Designing a minibinder against Phage-Associated Protein

The target was Phage-Associated Protein, with this sequence: MNQLVSAVEVAKLLLSYDPEREYFSDNKLISVEEDEVEPTQGNFRINKMLHICQMLHYAKYREPLFFEDLRAYKRGAIVYPIYKGFFNLYRQMLKPEEIQLNPKKKSFISKIYHYFKNYQNEQLEIFSHDDISWKQTWQRENDDDRMIINEENKKFYRDLLSHIVREVEFYQDAPIMNIN

The starting binder had this sequence: MSPESRARIPVVYISLMRYARYGFPSEEELRRRISKLSPEELAIVKELMKELGVDVDIDPDEVR

Backbone model:
């Protein structure tokens, strides 16, 4: 049975691939909304990566990767503990080996990071922001911003993203000996 | 394929899939996203759409 993990551990792993913080930087975003907390490039990118990891995990396995809710914010889905606590994670300098995730989950997350790190912010936003689950949540007439991933939404992710899952799984920057 | 081409193709592909199924983004925004593709990238997107059997009302060649 596939065990849910914390998005905190996923975020730690993602950050561990960027020890110089060139990708998950503390640079301010160009446009900052009044109610945004810690509006940095790193906070933006980490939440986009978490959203993508969760969507692709649903697409591949029909279940979530992490147990924290995605929440529908104006710029897209976020994981609230990571969104609010980004700076505390940003300061930790952990190596991938120190992250307590099983090898299968590390491989899944690593491939997503390496595939999507080449996207510009606009492209990340487009790819993840038009998520049907986000749109359904944003259009609700109540204060509950938690994104609900029901069976219809899981089918949507599978139908839409299965091709992308395969692209991510076979993506390679510069393999030494893995081609055969 | 360059990293930039690798990113542009899935972004437009996803946009077309969402549009075909759910009618968003708007046609204007979709045309804007398609216009960023080179002719070679557009050809790849068209072949992918054909292979997946997705019917799209917008002719990508007309938005160039």
């Amino acid at each position: 049975m596939n065990q849910l993990v914390s998005a905190v551990e996923v975020a730690k792993l993602l950050l561990s691939y960027d020890p110089e913080r060139e990708y998950f930087s503390d640079n301010k975003l160009i446009s900052v909304e009044e109610d945004e907390v810690e509006p940095t490039q790193g906070n933006f990118r980490i939440n986009k990566m978490l959203h993508i990891c969760q969507m692709l995990h649903y697409a591949k396995y029909r279940e979530p990767l992490f147990f924290e809710d995605l929440r529908a914010y104006k710029r897209g889905a976020i994981v609230y503990p990571i969104y609010k606590g980004f700076f505390n994670l940003y300061r930790q300098m952990l190596k991938p080996e120190e992250i307590q995730l099983n090898p299968k989950k590390k491989s899944f997350i690593s491939k997503i990071y390496h595939y999507f790190k080449n996207y510009q912010n606009e492209q990340l936003e487009i790819f993840s922001h038009d998520d049907i689950s986000w749109k359904q949540t944003w259009q609700r007439e109540n204060d509950d911003d938690r994104m609900i991933i029901n069976e219809e939404n899981k089918k949507f992710y599978r139908d839409l993203l299965s091709h992308i899952v395969r692209e991510v799984e076979f993506y390679q920057d510069a393999p030494i000996m893995n081609i055969n | 394929m360059s990293p930039e081409s690798r990113a542009r193709i899935p972004v437009v592909y996803i946009s077309l899939m969402r549009y075909a199924r759910y009618g968003f983004p708007s046609e204007e925004e979709l045309r804007r996203r398609i216009s960023k593709l080179s002719p070679e990238e557009l050809a790849i997107v068209k072949e992918l759409m054909k292979e997946l059997g997705v019917d799209v009302d917008i002719d990508p060649d007309e938005v160039r």

All the structures and binding outcomes that follow were predicted by computation, and none was measured.

Mutant 1. We begin with three binder mutations: isoleucine 14 to leucine, arginine 21 to glutamine and leucine 48 to glutamine. On the target, Ile14 had packed against Phe127, Leu160 and Leu161, Arg21 had formed a salt bridge with Asp159, and Leu48 had grazed His163. The mutant underperformed the starting binder in silico, so the start remained the working design. No reliable bound structure emerged. The loss of arginine's charge may have mattered, but the mutations could not be separated.

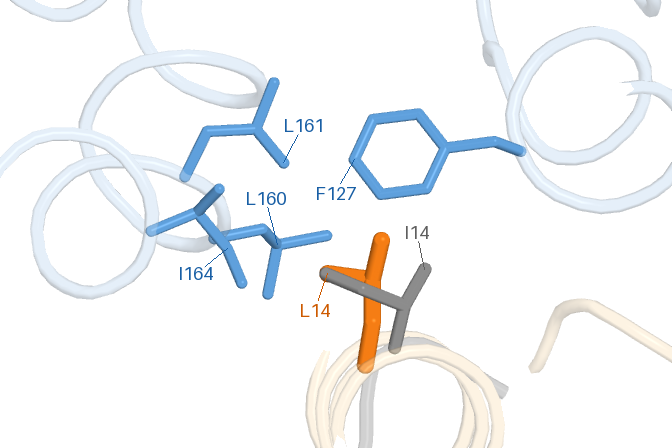
Isoleucine 14 to leucine near target Phe127, Leu160, Leu161 and Ile164, with the old side chain gray, the new one orange and target residues blue. These views use one predicted model apiece and draw its polar contacts as dashes; the text counts only contacts that most of the models share.

Mutant 2. Next came arginine 21 to isoleucine and arginine 32 to glutamine. These arginines had formed salt bridges with the target's Asp159 and Glu122, respectively. In silico, the pair underperformed and was dropped. Its placement was uncertain, though neutral side chains would plausibly suit those acidic partners less well.

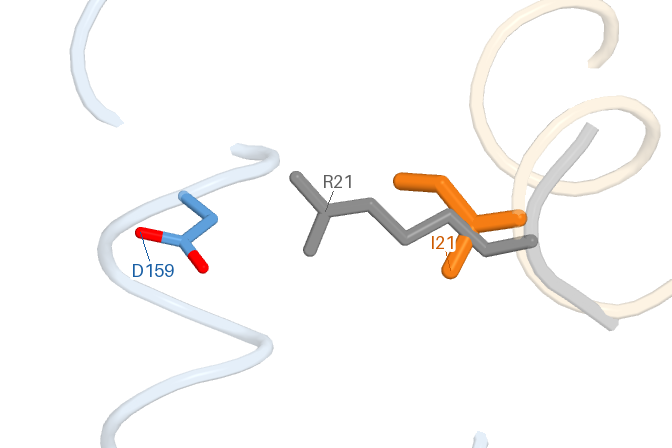
Arginine 21 to isoleucine beside target Asp159, overlaid on the earlier design's pose.

Mutant 3. This one combined alanine 7 to methionine, methionine 17 to isoleucine and phenylalanine 24 to aspartate. Ala7 had rested on target Tyr119, Met17 on Leu160, and the loop residue Phe24 on Asp130, Ile132 and Lys135. It underperformed in silico and was set aside. Without a dependable structure, we could only suspect crowding at position 7 or repulsion between the new aspartate and target Asp130.

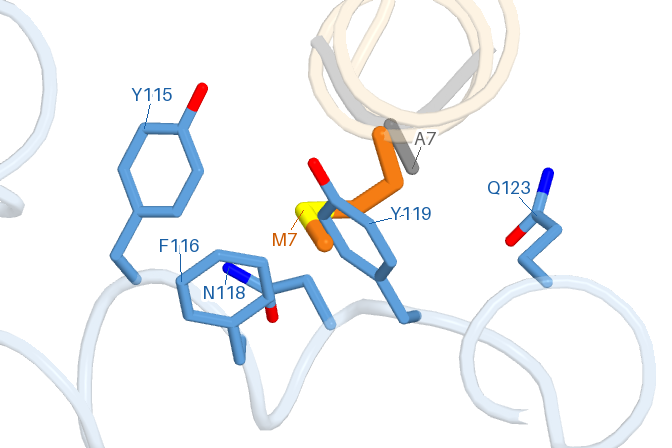
Alanine 7 to methionine near target Tyr115, Asn118, Tyr119 and Gln123, overlaid on the earlier design's pose.

Mutant 4. Here we had arginine 6 to histidine, isoleucine 14 to valine and lysine 36 to serine. Arg6 had lain against target Tyr171, Ile14 against the hydrophobic patch around Phe127, and Lys36 had paired with Glu122. The working design outperformed this mutant in silico and stayed. All three side chains had become smaller, but the predicted complex was too uncertain to identify a cause.

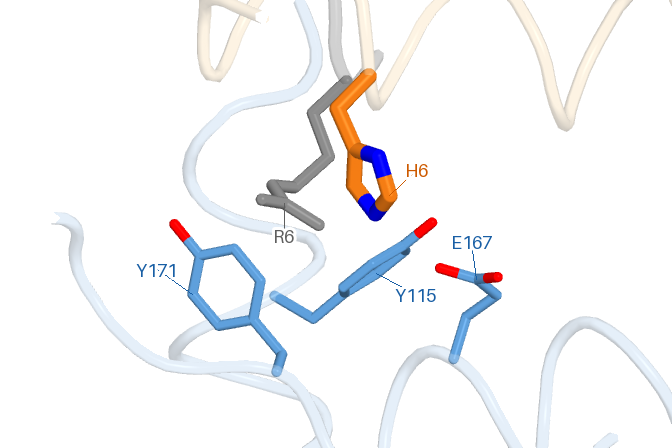
Arginine 6 to histidine near target Tyr115, Glu167 and Tyr171.

Mutant 5. Arginine 6 to phenylalanine came with tyrosine 22 to glutamine. Arg6 had touched target Tyr171, while Tyr22, at the far end of the first helix, had packed on Ile132 and Phe156. This combination underperformed in silico and was discarded. It could not be placed with confidence; perhaps polar glutamine was a poor substitute for a ring on that nonpolar surface.

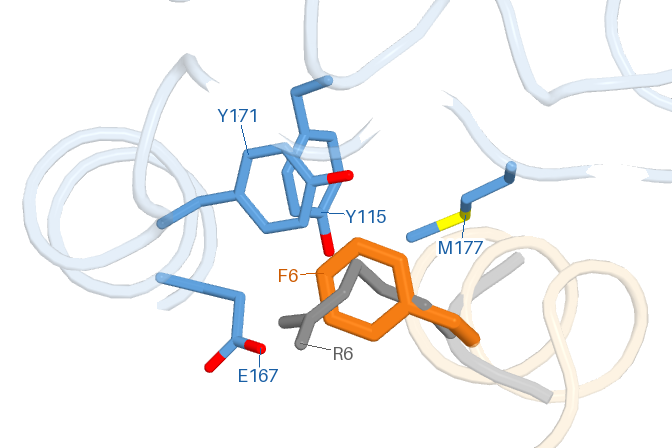
Arginine 6 to phenylalanine near target Tyr115, Glu167, Tyr171 and Met177.

Mutant 6. The mutations were isoleucine 14 to methionine, proline 25 to alanine and arginine 33 to methionine. Ile14 had sat on the target's Phe127 patch, and Pro25 had brushed Asp130. Arg33, in the second helix, had packed on target Ile126 and formed a salt bridge with Asp130. The mutant underperformed in silico, leaving the working design unchanged. Its binding mode was unresolved, but methionine could not have supplied arginine's charge, which may have contributed.

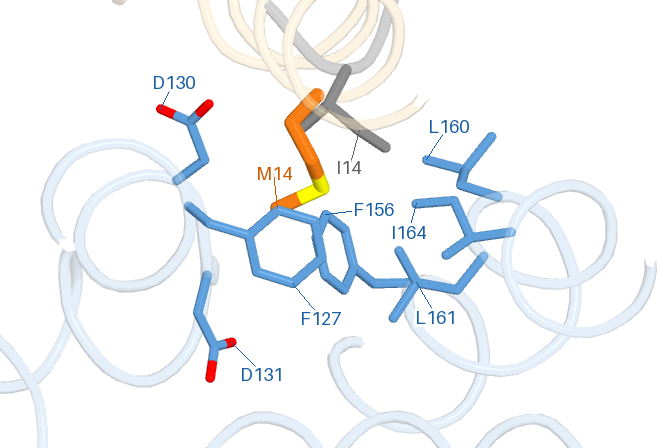
Isoleucine 14 to methionine near target Phe127, Phe156, Leu160, Leu161 and Ile164.

Mutant 7. Now consider proline 10 to tyrosine and arginine 18 to leucine, both in the first helix. Pro10 had only skimmed target Tyr115, Tyr119 and Ile164. Arg18 had packed and formed a salt bridge with target Asp130, and hydrogen-bonded to the backbone of Ile126, Phe127 and Asp130. This mutant outperformed the start by a wide margin in silico and became the working design. Tyr10 packed on target His163, Ile164 and Glu167, with hydrogen bonds to His163 and Glu167. Leu18 settled against target Asp130, Phe156 and Leu160, and binder Ile14 gained contact with target Ile164. Tyrosine probably filled empty space and relieved a helix of proline, while leucine may have suited its nonpolar neighbors better than a charge did. Neither could be credited alone.

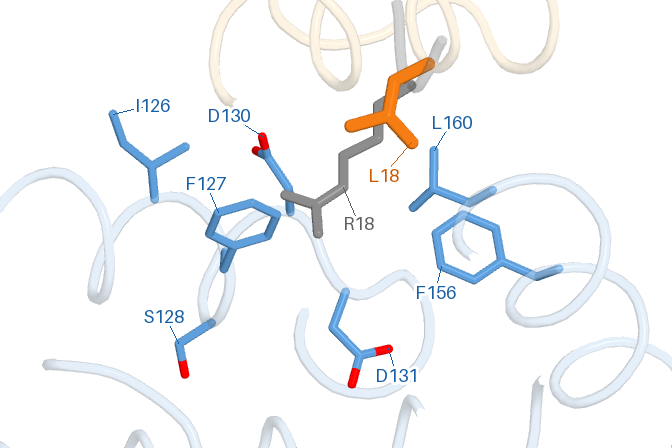
Arginine 18 to leucine near target Ile126, Phe127, Asp130, Phe156 and Leu160.

Mutant 8. On that background came arginine 8 to phenylalanine and tyrosine 22 to tryptophan. Arg8 had made glancing contact with target Gln123, and Tyr22 had packed on Phe156. The pair underperformed badly in silico and was not kept. No trustworthy complex was predicted. Tryptophan may have been too bulky, although the new phenylalanine could also have been responsible.

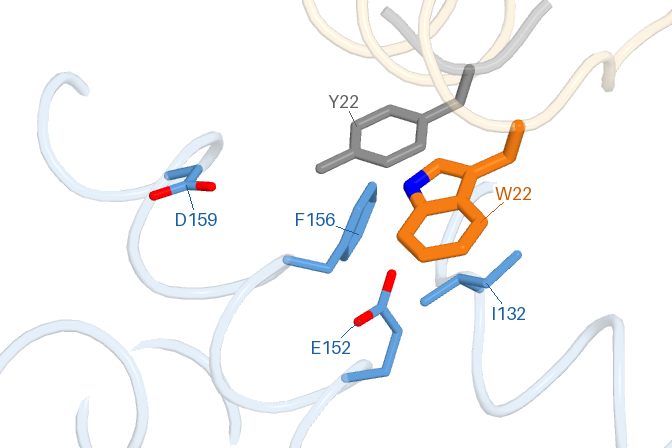
Tyrosine 22 to tryptophan near target Ile132, Glu152, Phe156 and Asp159.

Mutant 9. Alanine 7 to glycine was paired with isoleucine 9 to phenylalanine. Ala7 had packed on target Tyr119, whereas Ile9 had no consistent partner. In silico, the mutant underperformed by a large margin and was dropped. Gly7 merely brushed target Tyr119 and Gln123, and Phe9 found no lasting contact. Losing alanine's methyl group may have loosened both the packing and the helix, since glycine is a poor helix former.

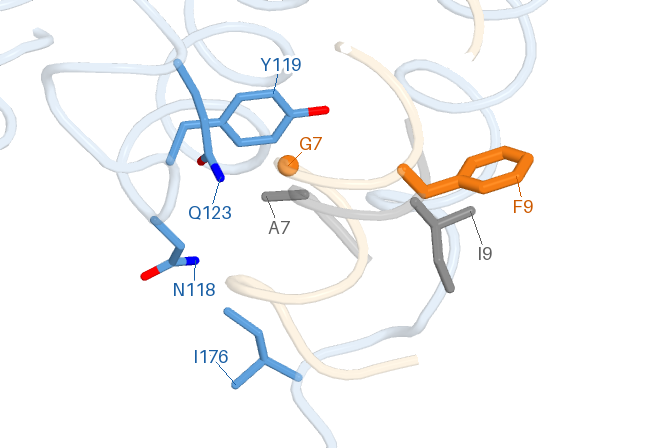
Alanine 7 to glycine and isoleucine 9 to phenylalanine, with target Asn118, Tyr119, Gln123 and Ile176.

Mutant 10. We then had tyrosine 10 to glycine, lysine 36 to glutamate and leucine 48 to tyrosine. Tyr10 had engaged target His163, Ile164 and Glu167, Lys36 had paired with Glu122, and Leu48 had packed on His163. The working design far outperformed this mutant in silico and was retained. Gly10 only grazed target Tyr119, and neither Glu36 nor Tyr48 held a contact. Binder Tyr22 gained target Leu160, but binder Val11 lost target Ile126. Removing the ring at position 10 seemed the likeliest cause, since it erased both packing and hydrogen bonds.

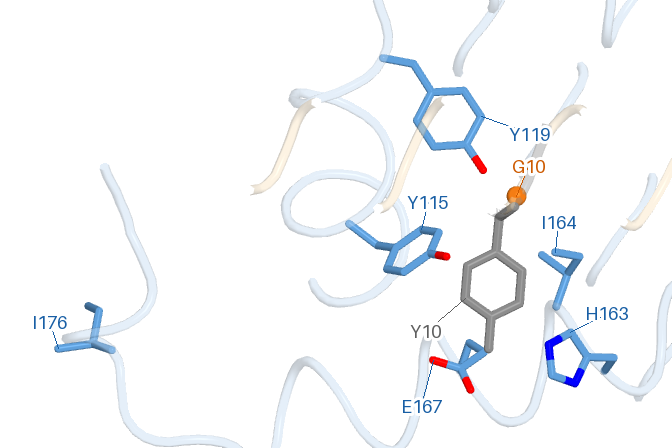
Tyrosine 10 to glycine near target Tyr119, His163, Ile164 and Glu167.

Mutant 11. This mutant carried phenylalanine 24 to proline and leucine 48 to proline. Phe24 had lain on target Asp130 and Lys135, and Leu48, in the third helix, on His163. It underperformed severely in silico and was discarded. The bound arrangement was uncertain, but proline could have distorted that helix, and the loop had lost its aromatic ring.

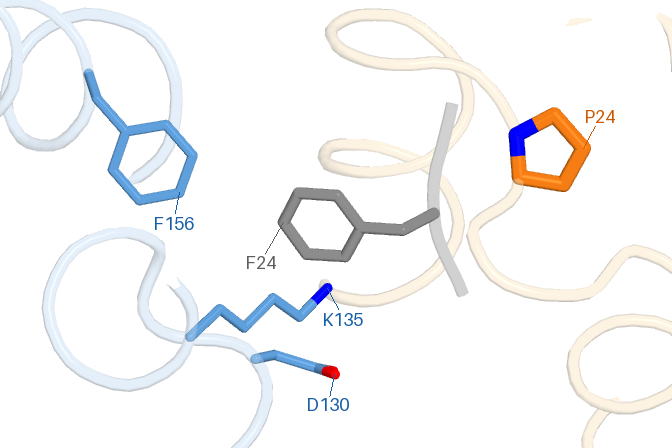
Phenylalanine 24 to proline near target Asp130, Lys135 and Phe156.

Mutant 12. Next were tyrosine 10 to leucine, arginine 33 to leucine and glutamate 47 to isoleucine. Tyr10 had contacted target His163, Ile164 and Glu167, Arg33 had contacted Ile126 and Asp130, and Glu47 had no regular partner. Again the mutant greatly underperformed in silico and was dropped. No convincing complex emerged. Leucine could offer neither tyrosine's hydrogen bonds nor arginine's salt bridge, and either loss might have mattered.

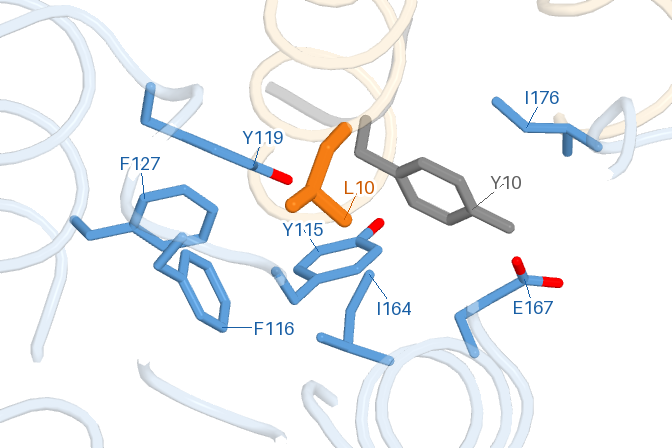
Tyrosine 10 to leucine near target Tyr119, Phe127, Ile164 and Glu167, overlaid on the earlier design's pose.

Mutant 13. Here the mutations were isoleucine 14 to serine, phenylalanine 24 to tyrosine and glutamate 51 to lysine. Ile14 had packed on target Phe127, Leu160 and Ile164, Phe24 on Asp130 and Lys135, and Glu51 had no persistent contact. The mutant outperformed the working design in silico and replaced it. Tyr24 kept the ring's packing and added a hydrogen bond to the backbone of target Asp130. Ser14 only lightly touched target Phe127, Leu160 and His163, and Lys51 remained unengaged. Binder Tyr13 gained target His163, and binder Tyr22 gained target Leu160. The added hydrogen bond may have helped, or serine may have let the helix settle differently, but neither effect was isolated.

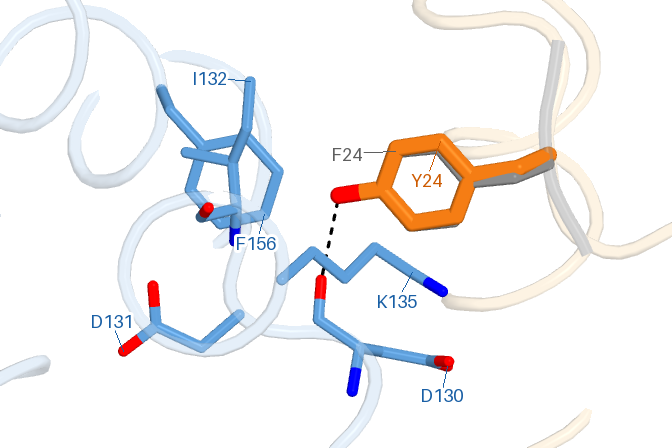
Phenylalanine 24 to tyrosine near target Asp130, Ile132, Lys135 and Phe156.

Mutant 14. To this design came valine 11 to serine, tyrosine 22 to phenylalanine and lysine 36 to tyrosine. Val11 had nestled among target Tyr119, Gln123, Ile126 and Phe127. Tyr22 had packed on target Phe156 and Leu160 and hydrogen-bonded to Asp159, while Lys36 had paired with Glu122. In silico, the combination underperformed heavily and was not kept. Its position was unresolved; the loss of valine's nonpolar bulk or tyrosine's hydroxyl could plausibly have been responsible.

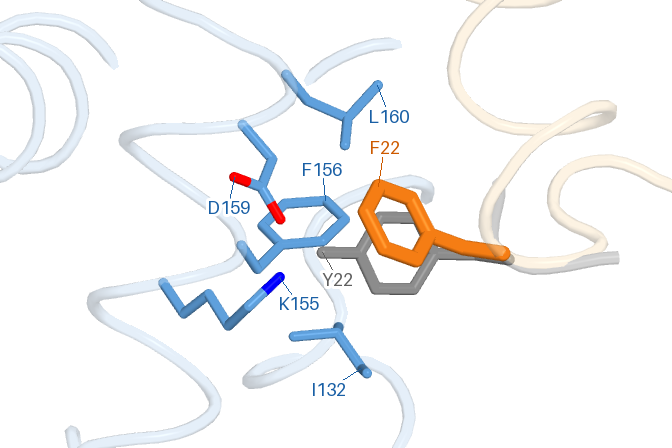
Tyrosine 22 to phenylalanine near target Phe156, Asp159 and Leu160, overlaid on the earlier design's pose.

Mutant 15. Serine 38 to threonine accompanied leucine 48 to tyrosine. Neither original residue now had a stable target contact. The mutant performed about level with the working design in silico and did not replace it. Thr38 stayed unengaged, Tyr48 reached target Ile179, and binder Tyr10 gained target Tyr119. Those extra contacts apparently added little.

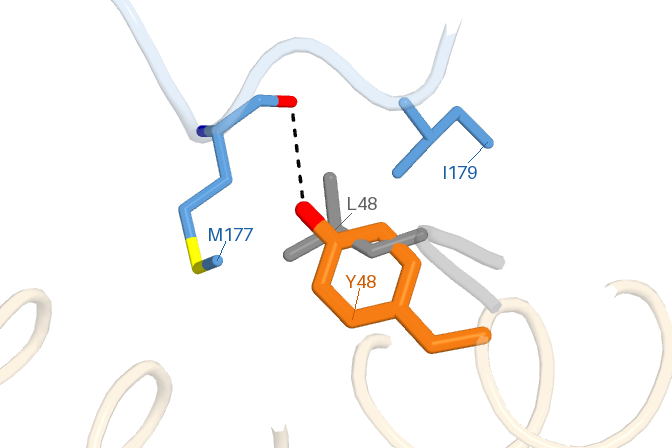
Leucine 48 to tyrosine near target Met177 and Ile179.

Mutant 16. This pair was lysine 36 to glutamate and valine 56 to isoleucine. Lys36 had formed its salt bridge with target Glu122, and Val56 had no steady partner. In silico, the mutant roughly matched the working design, which stayed. Neither new residue held a contact; binder Arg32 also lost target Glu122, and binder Met17 lost target His163. The Glu122 salt bridges therefore seemed dispensable here, perhaps because exposed charges are well satisfied by water.

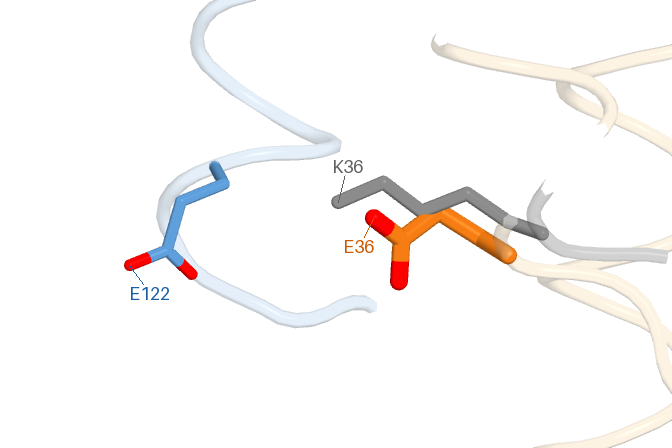
Lysine 36 to glutamate beside target Glu122.

The best design overall was mutant 13, which carried Tyr10, Ser14, Leu18, Tyr24 and Lys51. It far outperformed the start in silico and had a confidently predicted interface.

Its sequence was: MSPESRARIYVVYSSLMLYARYGYPSEEELRRRISKLSPEELAIVKELMKKLGVDVDIDPDEVR

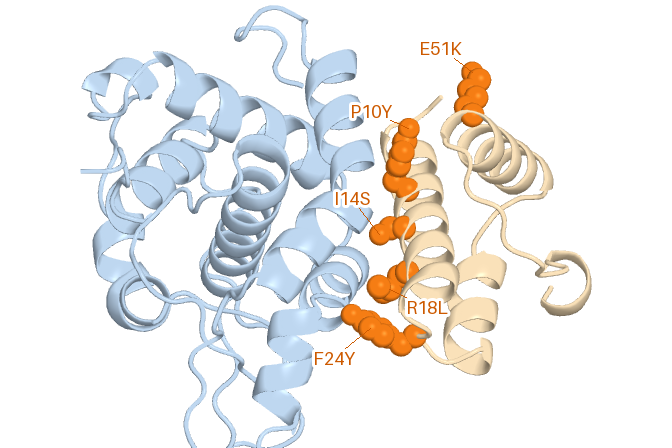
The final complex, with the target pale blue, the binder pale orange and side chains that differ from the start as orange spheres.

So what did this target want? The predictions favored an interface carried mainly by the binder's first helix: Ala7 against target Tyr119, Tyr10 across His163, Ile164 and Glu167, Val11 against Ile126 and Phe127, and Leu18 against Phe156 and Leu160. They also favored rings able to hydrogen-bond, with binder Tyr22 reaching target Asp159 and Tyr24 the backbone of Asp130. Mutants that replaced binder Arg21, near target Asp159, or Arg33, paired with Asp130, always underperformed. Position 14 did not need a large hydrophobic residue, and the salt bridges to target Glu122 appeared optional.

The predictions disfavored mutants with glycine at binder position 7 or 10, leucine at 10, serine at 11, replacements for Tyr22, aspartate or proline at 24, or proline in the third helix. Because every mutation came with others, these were clues about combinations, and no single substitution was tested alone.